Side-chain replacements in an antibody Fv against an ARC6 IMS domain-containing protein

The target is an ARC6 IMS domain-containing protein from Calotrichaceae.

Target sequence: MKAASIIETAEHPTNDQLCTIARTYILEEHARVGDRIYYWDNWNISVGANSSASEPTLDNDTYSWATTLSCDITNIEVSERNDIEQEYLVTVAADITVGSGSNSNLSETENQEIEYEKHVFFCYIKSIQGDYLVTSVEE

Starting Fv, with each chain numbered sequentially: VH: EVQLVESGGGLIQPGGSLRLSCAASGFTFDRSMSSWVRQAPGKGLEWVSVILRLGTTYYADSVKGRFTISRDNSKNTLYLQMSSLRAEDTAVYYCARQKPLGLAYWGQGTMVTVSS VL: DIQMTQSPFTLSASVGDRVTITCRASQSVFAFLNWYQQKPGKAPKLLIYAVDKLQSGVPSRFSGSESGTDFTLTISSLQPEDFATYYCQQTYTTPYTFGQGTKVEIK

Co-folded model of the target and the binder:
Amino acid sequence: MKAASIIETAEHPTNDQLCTIARTYILEEHARVGDRIYYWDNWNISVGANSSASEPTLDNDTYSWATTLSCDITNIEVSERNDIEQEYLVTVAADITVGSGSNSNLSETENQEIEYEKHVFFCYIKSIQGDYLVTSVEE
Amino acid sequence: EVQLVESGGGLIQPGGSLRLSCAASGFTFDRSMSSWVRQAPGKGLEWVSVILRLGTTYYADSVKGRFTISRDNSKNTLYLQMSSLRAEDTAVYYCARQKPLGLAYWGQGTMVTVSS
Amino acid sequence: DIQMTQSPFTLSASVGDRVTITCRASQSVFAFLNWYQQKPGKAPKLLIYAVDKLQSGVPSRFSGSESGTDFTLTISSLQPEDFATYYCQQTYTTPYTFGQGTKVEIK
């Protein structure tokens, strides 16, 4: 009887809890506001790819960059619930501002263009060892 | 190569039943959002039904209770089971897959004609 | 249900014209607004998703924008292959309603 009042606590996550989990993940882990990503037109031998989170060290490379300047979540809702399988989908609409530039034009460090983008993210949330975690994000 | 191919259309009498199939290649229906959309001859597009990423289904009021959307992941096939068909159900039926947010992939359509 | 009202229903234009088609939602649909092109006897083709995102393979003369619940598809310089019927669609909440369509015809 001593735990009876605690039993009224939901065994399944509420929509508010799910939205909080997704919001935190999108803002802190997925959007990565302030992080700059570098891009090359061709495969870059030094990096082994055509993009990198690390600033290029080679002076002769021509590259561009993009930085997420802001991410404003405009709508967030639980779009599907499966309490039996403990699997949930949260849909997140966001207005994202991106700054970009290129080292071929002017300063290598300043954003040369600001773009305003609308995005929708689909956050899958699953129970893993008693915790509800975002396991993937689709855009 | 994503491809969607509908089949199962034809001529049927009012009150009859018909099952439409949509076979997919280049992606799986599991964990994907897929719709049936229809278009009566000379008319606009009408959304019919959707199966959401986790399996939740929704229907237009005009078909609710008569049509059932489903998918068979082992055959990678989407279905529309239609029953109690009416003349106003006469249309080309398209299956379509949402990616990322719009219906980016469409089949060629299959014609369903409901007439006495 | 969210009603999607397109205007105009029919539009006559010449090659090279700037064409603007509007779609009004009866309530907010946030970023869940798509545009399709359909030619006679063919399946619809996605042009724009999420208000302003160009689908892969769609020419850059197509663009989308919004102001509140009003959405706009713009063709900056109409080409012969752009004579078709255009539909908007909201996918925020079921039923995922389409607009009535706008037929773009040769002037």
């Amino acid at each position: 009887m001593k735990a009876a009042s605690i039993i009224e606590t939901a065994e399944h996550p509420t929509n508010d809890q799910l939205c909080t989990i997704a919001r935190t993940y999108i803002l802190e882990e997925h959007a990565r506001v302030g992080d700059r990503i570098y891009y090359w037109d061709n495969w870059n031998i030094s990096v082994g790819a055509n993009s990198s989170a690390s600033e290029p060290t080679l002076d002769n490379d021509t590259y561009s960059w993009a930085t997420t300047l802001s991410c404003d979540i405009t709508n967030i809702e639980v779009s599907e619930r499966n309490d039996i399988e403990q699997e949930y989908l949260v849909t997140v609409a966001a207005d994202i501002t991106v700054g970009s530039g290129s080292n071929s034009n002017l300063s290598e460090t300043e954003n040369q263009e600001i773009e305003y983008e609308k995005h929708v993210f689909f956050c899958y949330i699953k129970s893993i060892q008693g915790d509800y975690l975002v396991t993937s994000v689709e855009e | 190569e994503v491809q969607l191919v509908e089949s199962g259309g034809g001529l049927i009498q009012p009150g009859g039943s018909l099952r439409l199939s949509c076979a997919a290649s280049g992606f799986t229906f599991d964990r994907s959002m897929s719709s049936w959309v229809r278009q009566a001859p000379g008319k606009g597009l009408e959304w019919v039904s959707v199966i959401l990423r986790l399996g939740t289904t929704y229907y237009a009021d005009s078909v609710k209770g008569r049509f059932t959307i489903s998918r068979d992941n082992s055959k990678n096939t989407l279905y529309l089971q239609m029953s109690s068909l009416r003349a106003e159900d006469t249309a080309v039926y398209y299956c379509a897959r949402q990616k990322p947010l719009g219906l980016a992939y469409w089949g060629q359509g299959t014609m369903v004609t409901v007439s006495s | 249900d969210i009603q999607m009202t397109q205007s105009p229903f029919t539009l006559s234009a010449s090659v090279g014209d700037r064409v603007t088609i509007t779609c009004r939602a009866s309530q907010s649909v946030f970023a869940f607004l798509n545009w399709y092109q359909q030619k006679p006897g063919k399946a619809p083709k996605l042009l724009i998703y999420a208000v302003d995102k160009l689908q892969s393979g769609v020419p850059s003369r197509f663009s989308g924008s919004e102001s509140g619940t009003d959405f706009t598809l713009t063709i900056s310089s109409l080409q012969p292959e752009d004579f078709a019927t255009y539909y908007c669609q909201q996918t925020y909440t079921t039923p995922y309603t389409f607009g009535q369509g706008t037929k773009v015809e040769i002037k």

All structures and binding outcomes here are computed predictions, not laboratory measurements.

1. Relative to the starting design, light-chain D52V in CDR-L2 with light-chain Y92K in CDR-L3 is predicted to favor complex formation strongly. The starting Fv has no reliable placement on the target. In the variant, Val52 rests against target Lys118, and Lys92 forms a salt bridge with target Glu77. A positive charge suits this acidic strand and may help anchor the Fv, although either replacement could account for the gain. The variant becomes the template, the best design so far and the basis for further replacements.

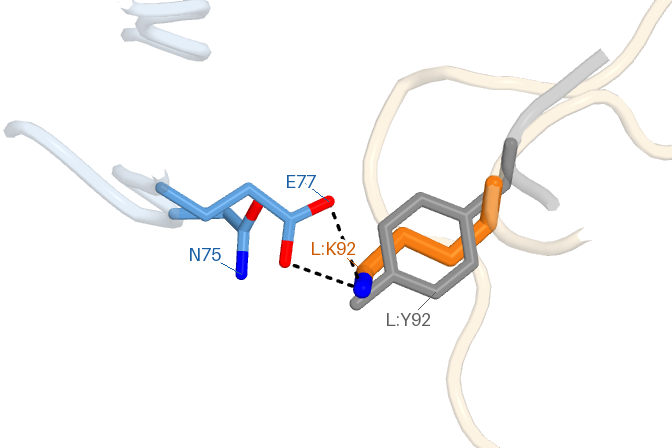
Light-chain Y92K near target Asn75 and Glu77, with the old side chain gray, the new one orange and target residues blue. These views use one predicted model apiece and draw its polar contacts as dashes; a bond that most other predictions lack is treated as absent in the text.

2. Light-chain A50D and K53P, both in CDR-L2, amount to a large predicted setback. In the template, Ala50 grazes target Lys118, while Lys53 hydrogen-bonds to that residue's backbone and forms a salt bridge with target Glu139. The variant cannot be placed with confidence. Proline can supply neither interaction and may distort the loop, though Asp50 could also contribute. The template is retained.

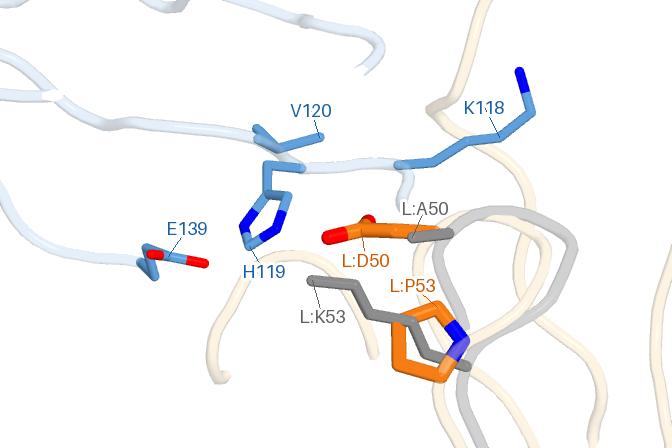
Light-chain K53P and A50D with target Lys118, His119, Val120 and Glu139.

3. Heavy-chain R31K in CDR-H1 and heavy-chain P100Y in CDR-H3 produce looser predicted binding than the template. Arg31 forms a salt bridge with target Glu87, despite lying near the like charge of target Lys126; the shorter Lys31 only brushes target Tyr124. Tyr100 lies against target Glu139 as proline does, but light-chain Lys53 loses its salt bridge to that glutamate. The lost charge pairs plausibly explain the decline, and neither replacement is kept.

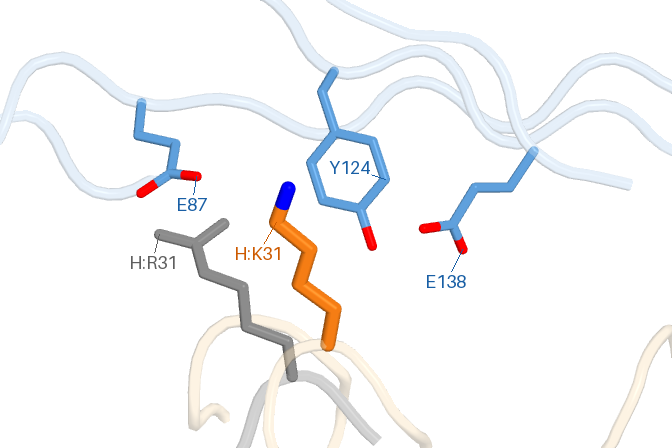
Heavy-chain R31K with target Glu87, Tyr124 and Glu138.

4. With heavy-chain L54F in CDR-H2 and light-chain V52W in CDR-L2, the Fv is predicted to bind more tightly. Phe54 preserves leucine's backbone hydrogen bond to target Glu80 and its packing against target Glu80, Glu87, Tyr88, Leu89 and Tyr124, and also reaches target Asn82. Trp52 extends valine's contact with target Lys118 to Glu117 and hydrogen-bonds to the Lys118 backbone.

Nearby, heavy-chain Arg53 gains packing and a hydrogen bond with target Tyr124, and light-chain Ala31 meets target Lys118. Light-chain Lys53 gives up its bond to the Lys118 backbone, and light-chain Phe32 leaves target Ala93. The broad rings probably cover the target's strands more fully, but their contributions are not separated. This variant becomes the template.

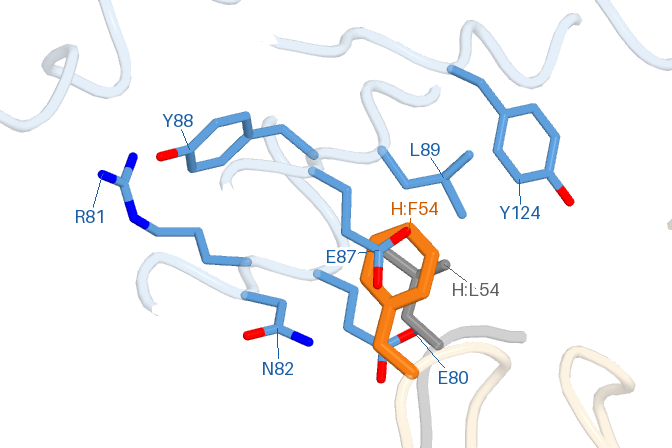
Heavy-chain L54F with target Glu80, Asn82, Glu87, Tyr88, Leu89 and Tyr124.

5. The variant carrying heavy-chain F54L and light-chain A31V looks, in prediction, like a much worse binder than the template. No dependable binding mode remains. Leucine withdraws the ring from the patch around target Tyr88, but earlier templates dock with Leu54. Suspicion therefore also falls on CDR-L1, where Ala31 sits against target Lys118 and a branched valine may not fit. The template stands.

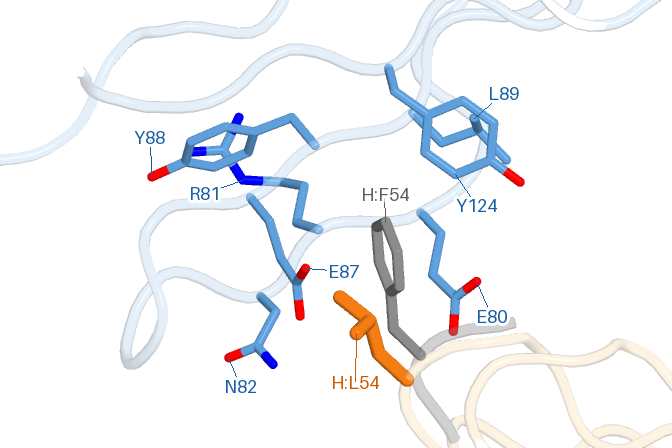
Heavy-chain F54L, laid onto the template's pose, with target Glu80, Asn82, Tyr88 and Leu89.

6. Should heavy-chain T56Y and light-chain F30A be adopted, the target is expected to be held far more weakly. Thr56 in CDR-H2 fits against target Glu80, hydrogen-bonding through both backbone and side chain. Phe30 in CDR-L1 covers target Thr74 and Asn75. The variant has no trustworthy placement, perhaps because tyrosine is too large for threonine's site, or because alanine leaves the phenylalanine's patch bare. Both are discarded.

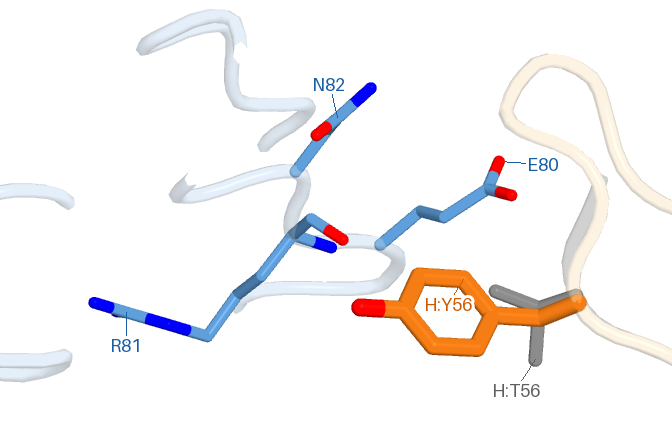
Heavy-chain T56Y, laid onto the template's pose, with target Glu80, Arg81 and Asn82.

7. Relative to the template, heavy-chain R53F and P100V seem to leave predicted complex formation about the same. In CDR-H2, Phe53 keeps arginine's backbone hydrogen bond to target Glu80 and its packing against target Leu89 and Tyr124. It loses the contact with target Phe122, the hydrogen bond to Tyr124 and the salt bridge with target Glu138. Pro100 nestles against target Phe122, Glu138 and Glu139, whereas Val100 only skims Phe122 and Glu139. The lost contacts cost surprisingly little, suggesting that backbone bonding and packing matter more than charge at position 53. The template is unchanged.

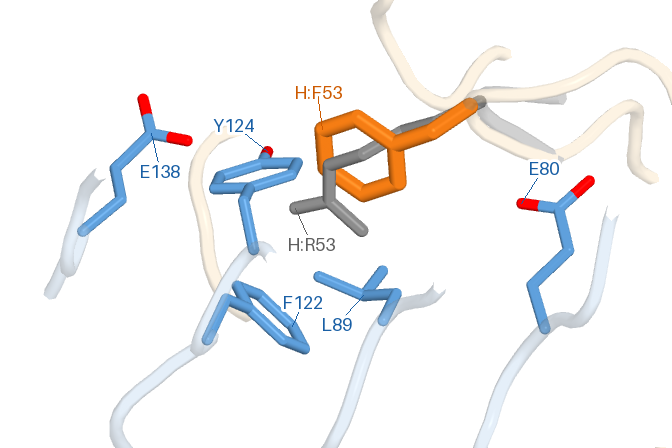
Heavy-chain R53F with target Glu80, Leu89, Phe122, Tyr124 and Glu138.

8. For heavy-chain T56R with light-chain K53W, the prediction is a major setback. Arginine might seem a natural partner for target Glu80, but it replaces a compact threonine already bonded there. Tryptophan removes the lysine that hydrogen-bonds to target His119 and pairs with target Glu139. The variant fails to dock convincingly. Either change could be responsible, since both positions also figure in earlier losses, and neither is kept.

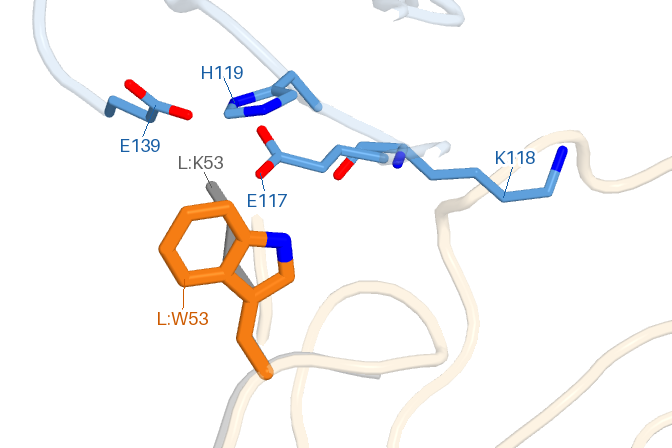
Light-chain K53W, laid onto the template's pose, with target Glu117, Lys118, His119 and Glu139.

9. Heavy-chain L52F in CDR-H2 and light-chain F30W produce much looser predicted binding. In the template, Leu52 leans on target Glu80 and Phe30 on target Thr74 and Asn75. Both replacements add bulk where surfaces already meet, so crowding may explain why the Fv no longer finds a well-defined position. The template is retained.

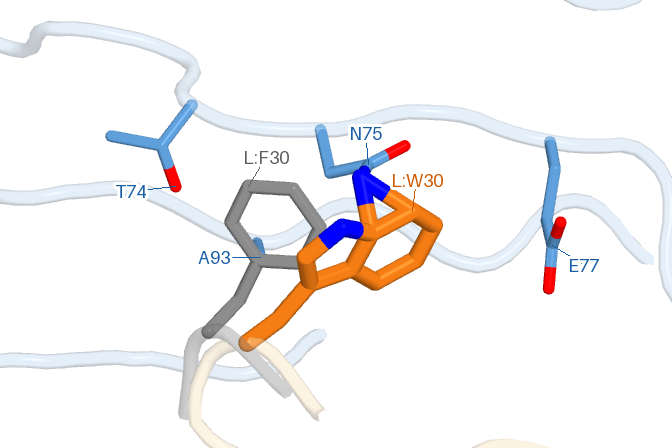
Light-chain F30W with target Thr74, Asn75, Glu77 and Ala93.

10. With heavy-chain P100S and light-chain W52D in place, the Fv is predicted to bind about as before. Ser100 keeps only glancing contact with target Phe122 and Glu139. Asp52 merely brushes target Lys118, giving up tryptophan's packing and hydrogen bond. Light-chain Lys53 regains its bond to the Lys118 backbone, possibly in compensation, but loses its salt bridge with target Glu139. Since Asp52 is the starting residue, its tolerance here hints that Lys92 matters more in the first variant. The template stays.

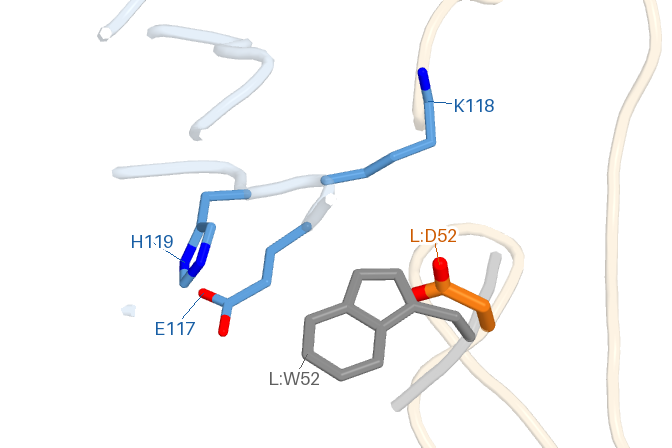
Light-chain W52D with target Glu117, Lys118 and His119.

11. The variant with heavy-chain P100H and light-chain F30Y looks like a better predicted binder than the template. His100 loses proline's packing against target Phe122 and Glu138, but stays against target Glu139 and hydrogen-bonds to its backbone, which proline cannot do. Tyr30 covers target Thr74 and Asn75 as phenylalanine does, and light-chain Phe32 recovers its contact with target Ala93. The new hydrogen bond and restored packing are both plausible sources of the gain. This variant becomes the template.

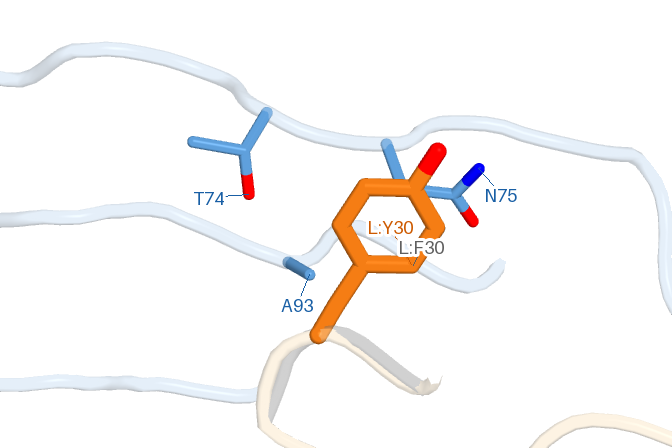
Light-chain F30Y with target Thr74, Asn75 and Ala93.

12. Should light-chain Y30M and K53R be adopted, the predicted hold on the target is far weaker. Met30 touches target Asn75 but no longer Thr74, and light-chain Val51 loses contact with target Lys118. Arg53 reproduces lysine's hydrogen bond to target His119 and salt bridge with target Glu139. This points tentatively to the missing ring at position 30, though these modest changes do not fully explain so large a decline. Neither replacement is kept.

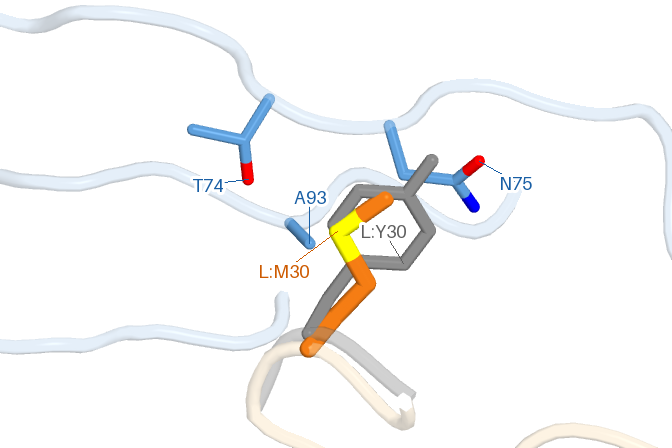
Light-chain Y30M with target Thr74, Asn75 and Ala93.

13. Relative to the template, heavy-chain L52F and light-chain V51F are predicted to disfavor complex formation strongly. Phe52 extends leucine's contact with target Glu80 to target Ser79 and Leu89, while heavy-chain Phe54 loses target Asn82. In CDR-L2, Phe51 meets target Lys118 just as valine does. Wider contact need not mean a better fit: the added bulk may shift the loops, although the contacts alone do not account for the size of the loss. The template stands.

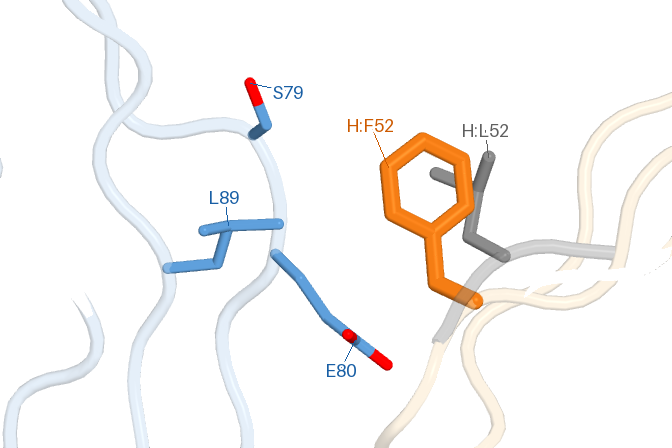
Heavy-chain L52F with target Ser79, Glu80 and Leu89.

14. Heavy-chain L52M and F54R together are a severe predicted setback, leaving the Fv without a credible placement. Methionine puts a more flexible chain where leucine meets target Glu80. Arginine offers a charge to target Glu80 and Glu87, but removes the ring lying against target Tyr88, Leu89 and Tyr124. Hydrophobic packing may be worth more here than an extra charge. Both are discarded.

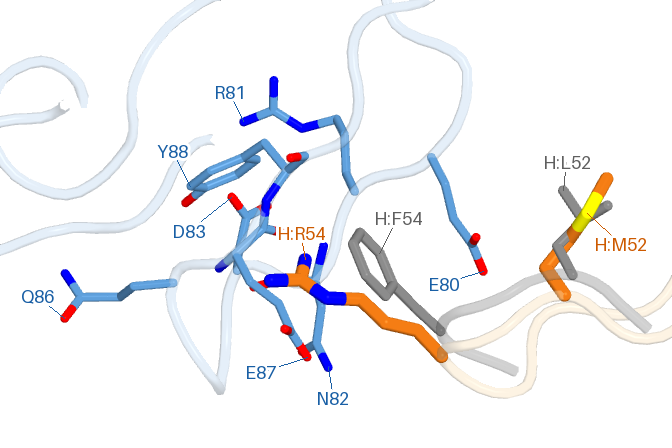
Heavy-chain F54R and L52M, laid onto the template's pose, with target Glu80, Asn82, Glu87 and Tyr88.

15. Heavy-chain L52N and light-chain Y30L produce far looser predicted binding, with no settled docking arrangement. Asparagine makes the nonpolar contact against target Glu80 polar, and leucine removes the flat ring over target Thr74 and Asn75. The result fits a need for a ring at light-chain position 30, but Asn52 could equally be at fault. The template is retained.

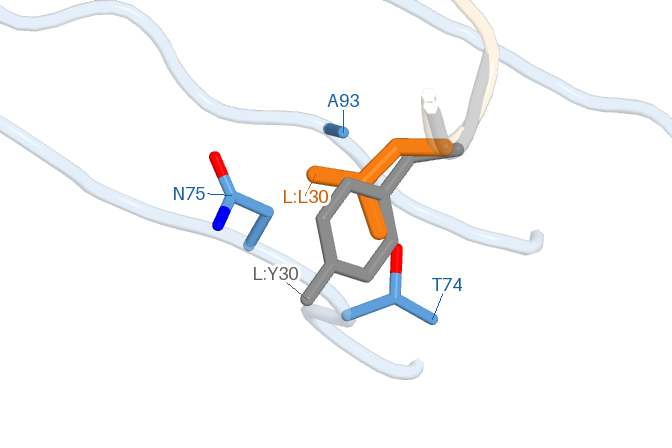
Light-chain Y30L, laid onto the template's pose, with target Thr74, Asn75 and Ala93.

16. With heavy-chain R53N and F54R in place, the Fv is predicted to bind much more loosely. In the template, Arg53 lies along target Leu89, Phe122 and Tyr124, and Phe54 covers the adjoining patch. Asparagine is probably too short to do the same, and Arg54 again takes away the ring. No reliable complex emerges, perhaps because the backbone hydrogen bonds to target Glu80 depend on this packing. The template is unchanged.

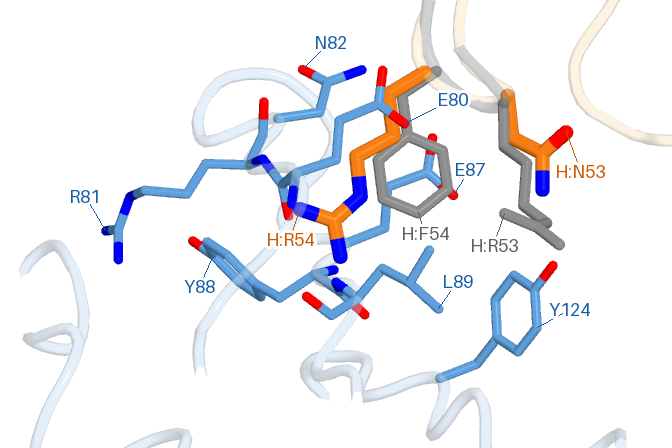
Heavy-chain F54R and R53N, laid onto the template's pose, with target Glu80, Tyr88, Leu89 and Tyr124.

17. The variant with heavy-chain L52V and R53E looks like a far worse predicted binder, and its position on the target is uncertain. Valine shortens the side chain that meets target Glu80. Glutamate replaces arginine's packing against target Leu89, Phe122 and Tyr124 with a negative charge near target Glu138. Because neutral Phe53 is tolerated earlier, repulsion or poorer packing is a likelier cause than loss of positive charge alone. Neither replacement is kept.

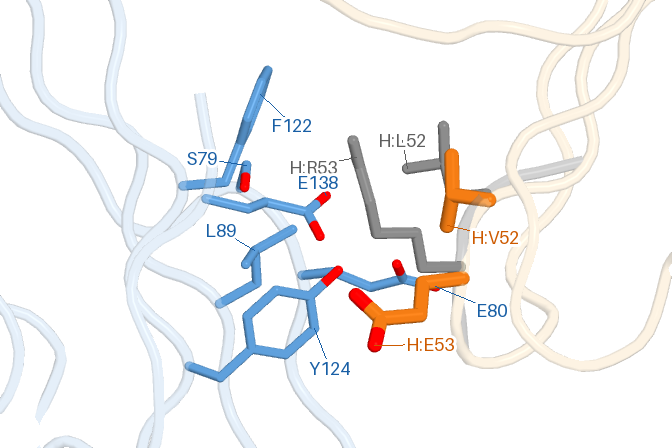
Heavy-chain R53E and L52V, laid onto the template's pose, with target Glu80, Leu89, Phe122, Tyr124 and Glu138.

The best design overall is variant 11, which carries heavy-chain L54F and P100H and light-chain F30Y, D52W and Y92K. Its interface is modelled with confidence, and its predicted binding is far better than that of the starting Fv.

Final sequence: VH: EVQLVESGGGLIQPGGSLRLSCAASGFTFDRSMSSWVRQAPGKGLEWVSVILRFGTTYYADSVKGRFTISRDNSKNTLYLQMSSLRAEDTAVYYCARQKHLGLAYWGQGTMVTVSS VL: DIQMTQSPFTLSASVGDRVTITCRASQSVYAFLNWYQQKPGKAPKLLIYAVWKLQSGVPSRFSGSESGTDFTLTISSLQPEDFATYYCQQTKTTPYTFGQGTKVEIK

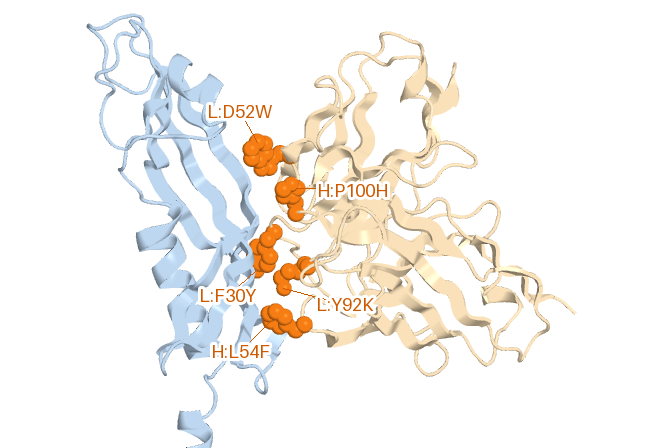
The whole final complex, with the target pale blue, the Fv pale orange and side chains that differ from the start as orange spheres.

Against this target, the predictions favor a CDR-H2 whose backbone, from heavy-chain position 53 to 56, hydrogen-bonds to target Glu80. They favor Leu52 and the compact Thr56 beside that glutamate, a large side chain such as arginine or phenylalanine at 53 over target Leu89 and Tyr124, and phenylalanine at 54 against target Tyr88 and its neighbors. Heavy-chain position 100 is more permissive, with histidine bonding to target Glu139 in the best design, while heavy-chain Leu101 and light-chain Phe32 cover target Val120.

In the light chain, the predictions favor tyrosine or phenylalanine at 30 over target Thr74 and Asn75, and lysines at 53 and 92 to pair with target Glu139 and Glu77. Target Lys118 is surrounded by light-chain Ala31, Val51, the apparently replaceable Trp52, and framework Glu66, which forms a salt bridge with it.

The predictions disfavor replacing heavy-chain Leu52, enlarging heavy-chain Thr56, putting a short polar or acidic residue at heavy-chain 53, or placing arginine at heavy-chain 54. They also disfavor losing or greatly enlarging the ring at light-chain 30, removing the charge at light-chain 53, and adding bulk at light-chain 31 or 51. Because every variant combines two replacements, these preferences remain inferences from paired changes.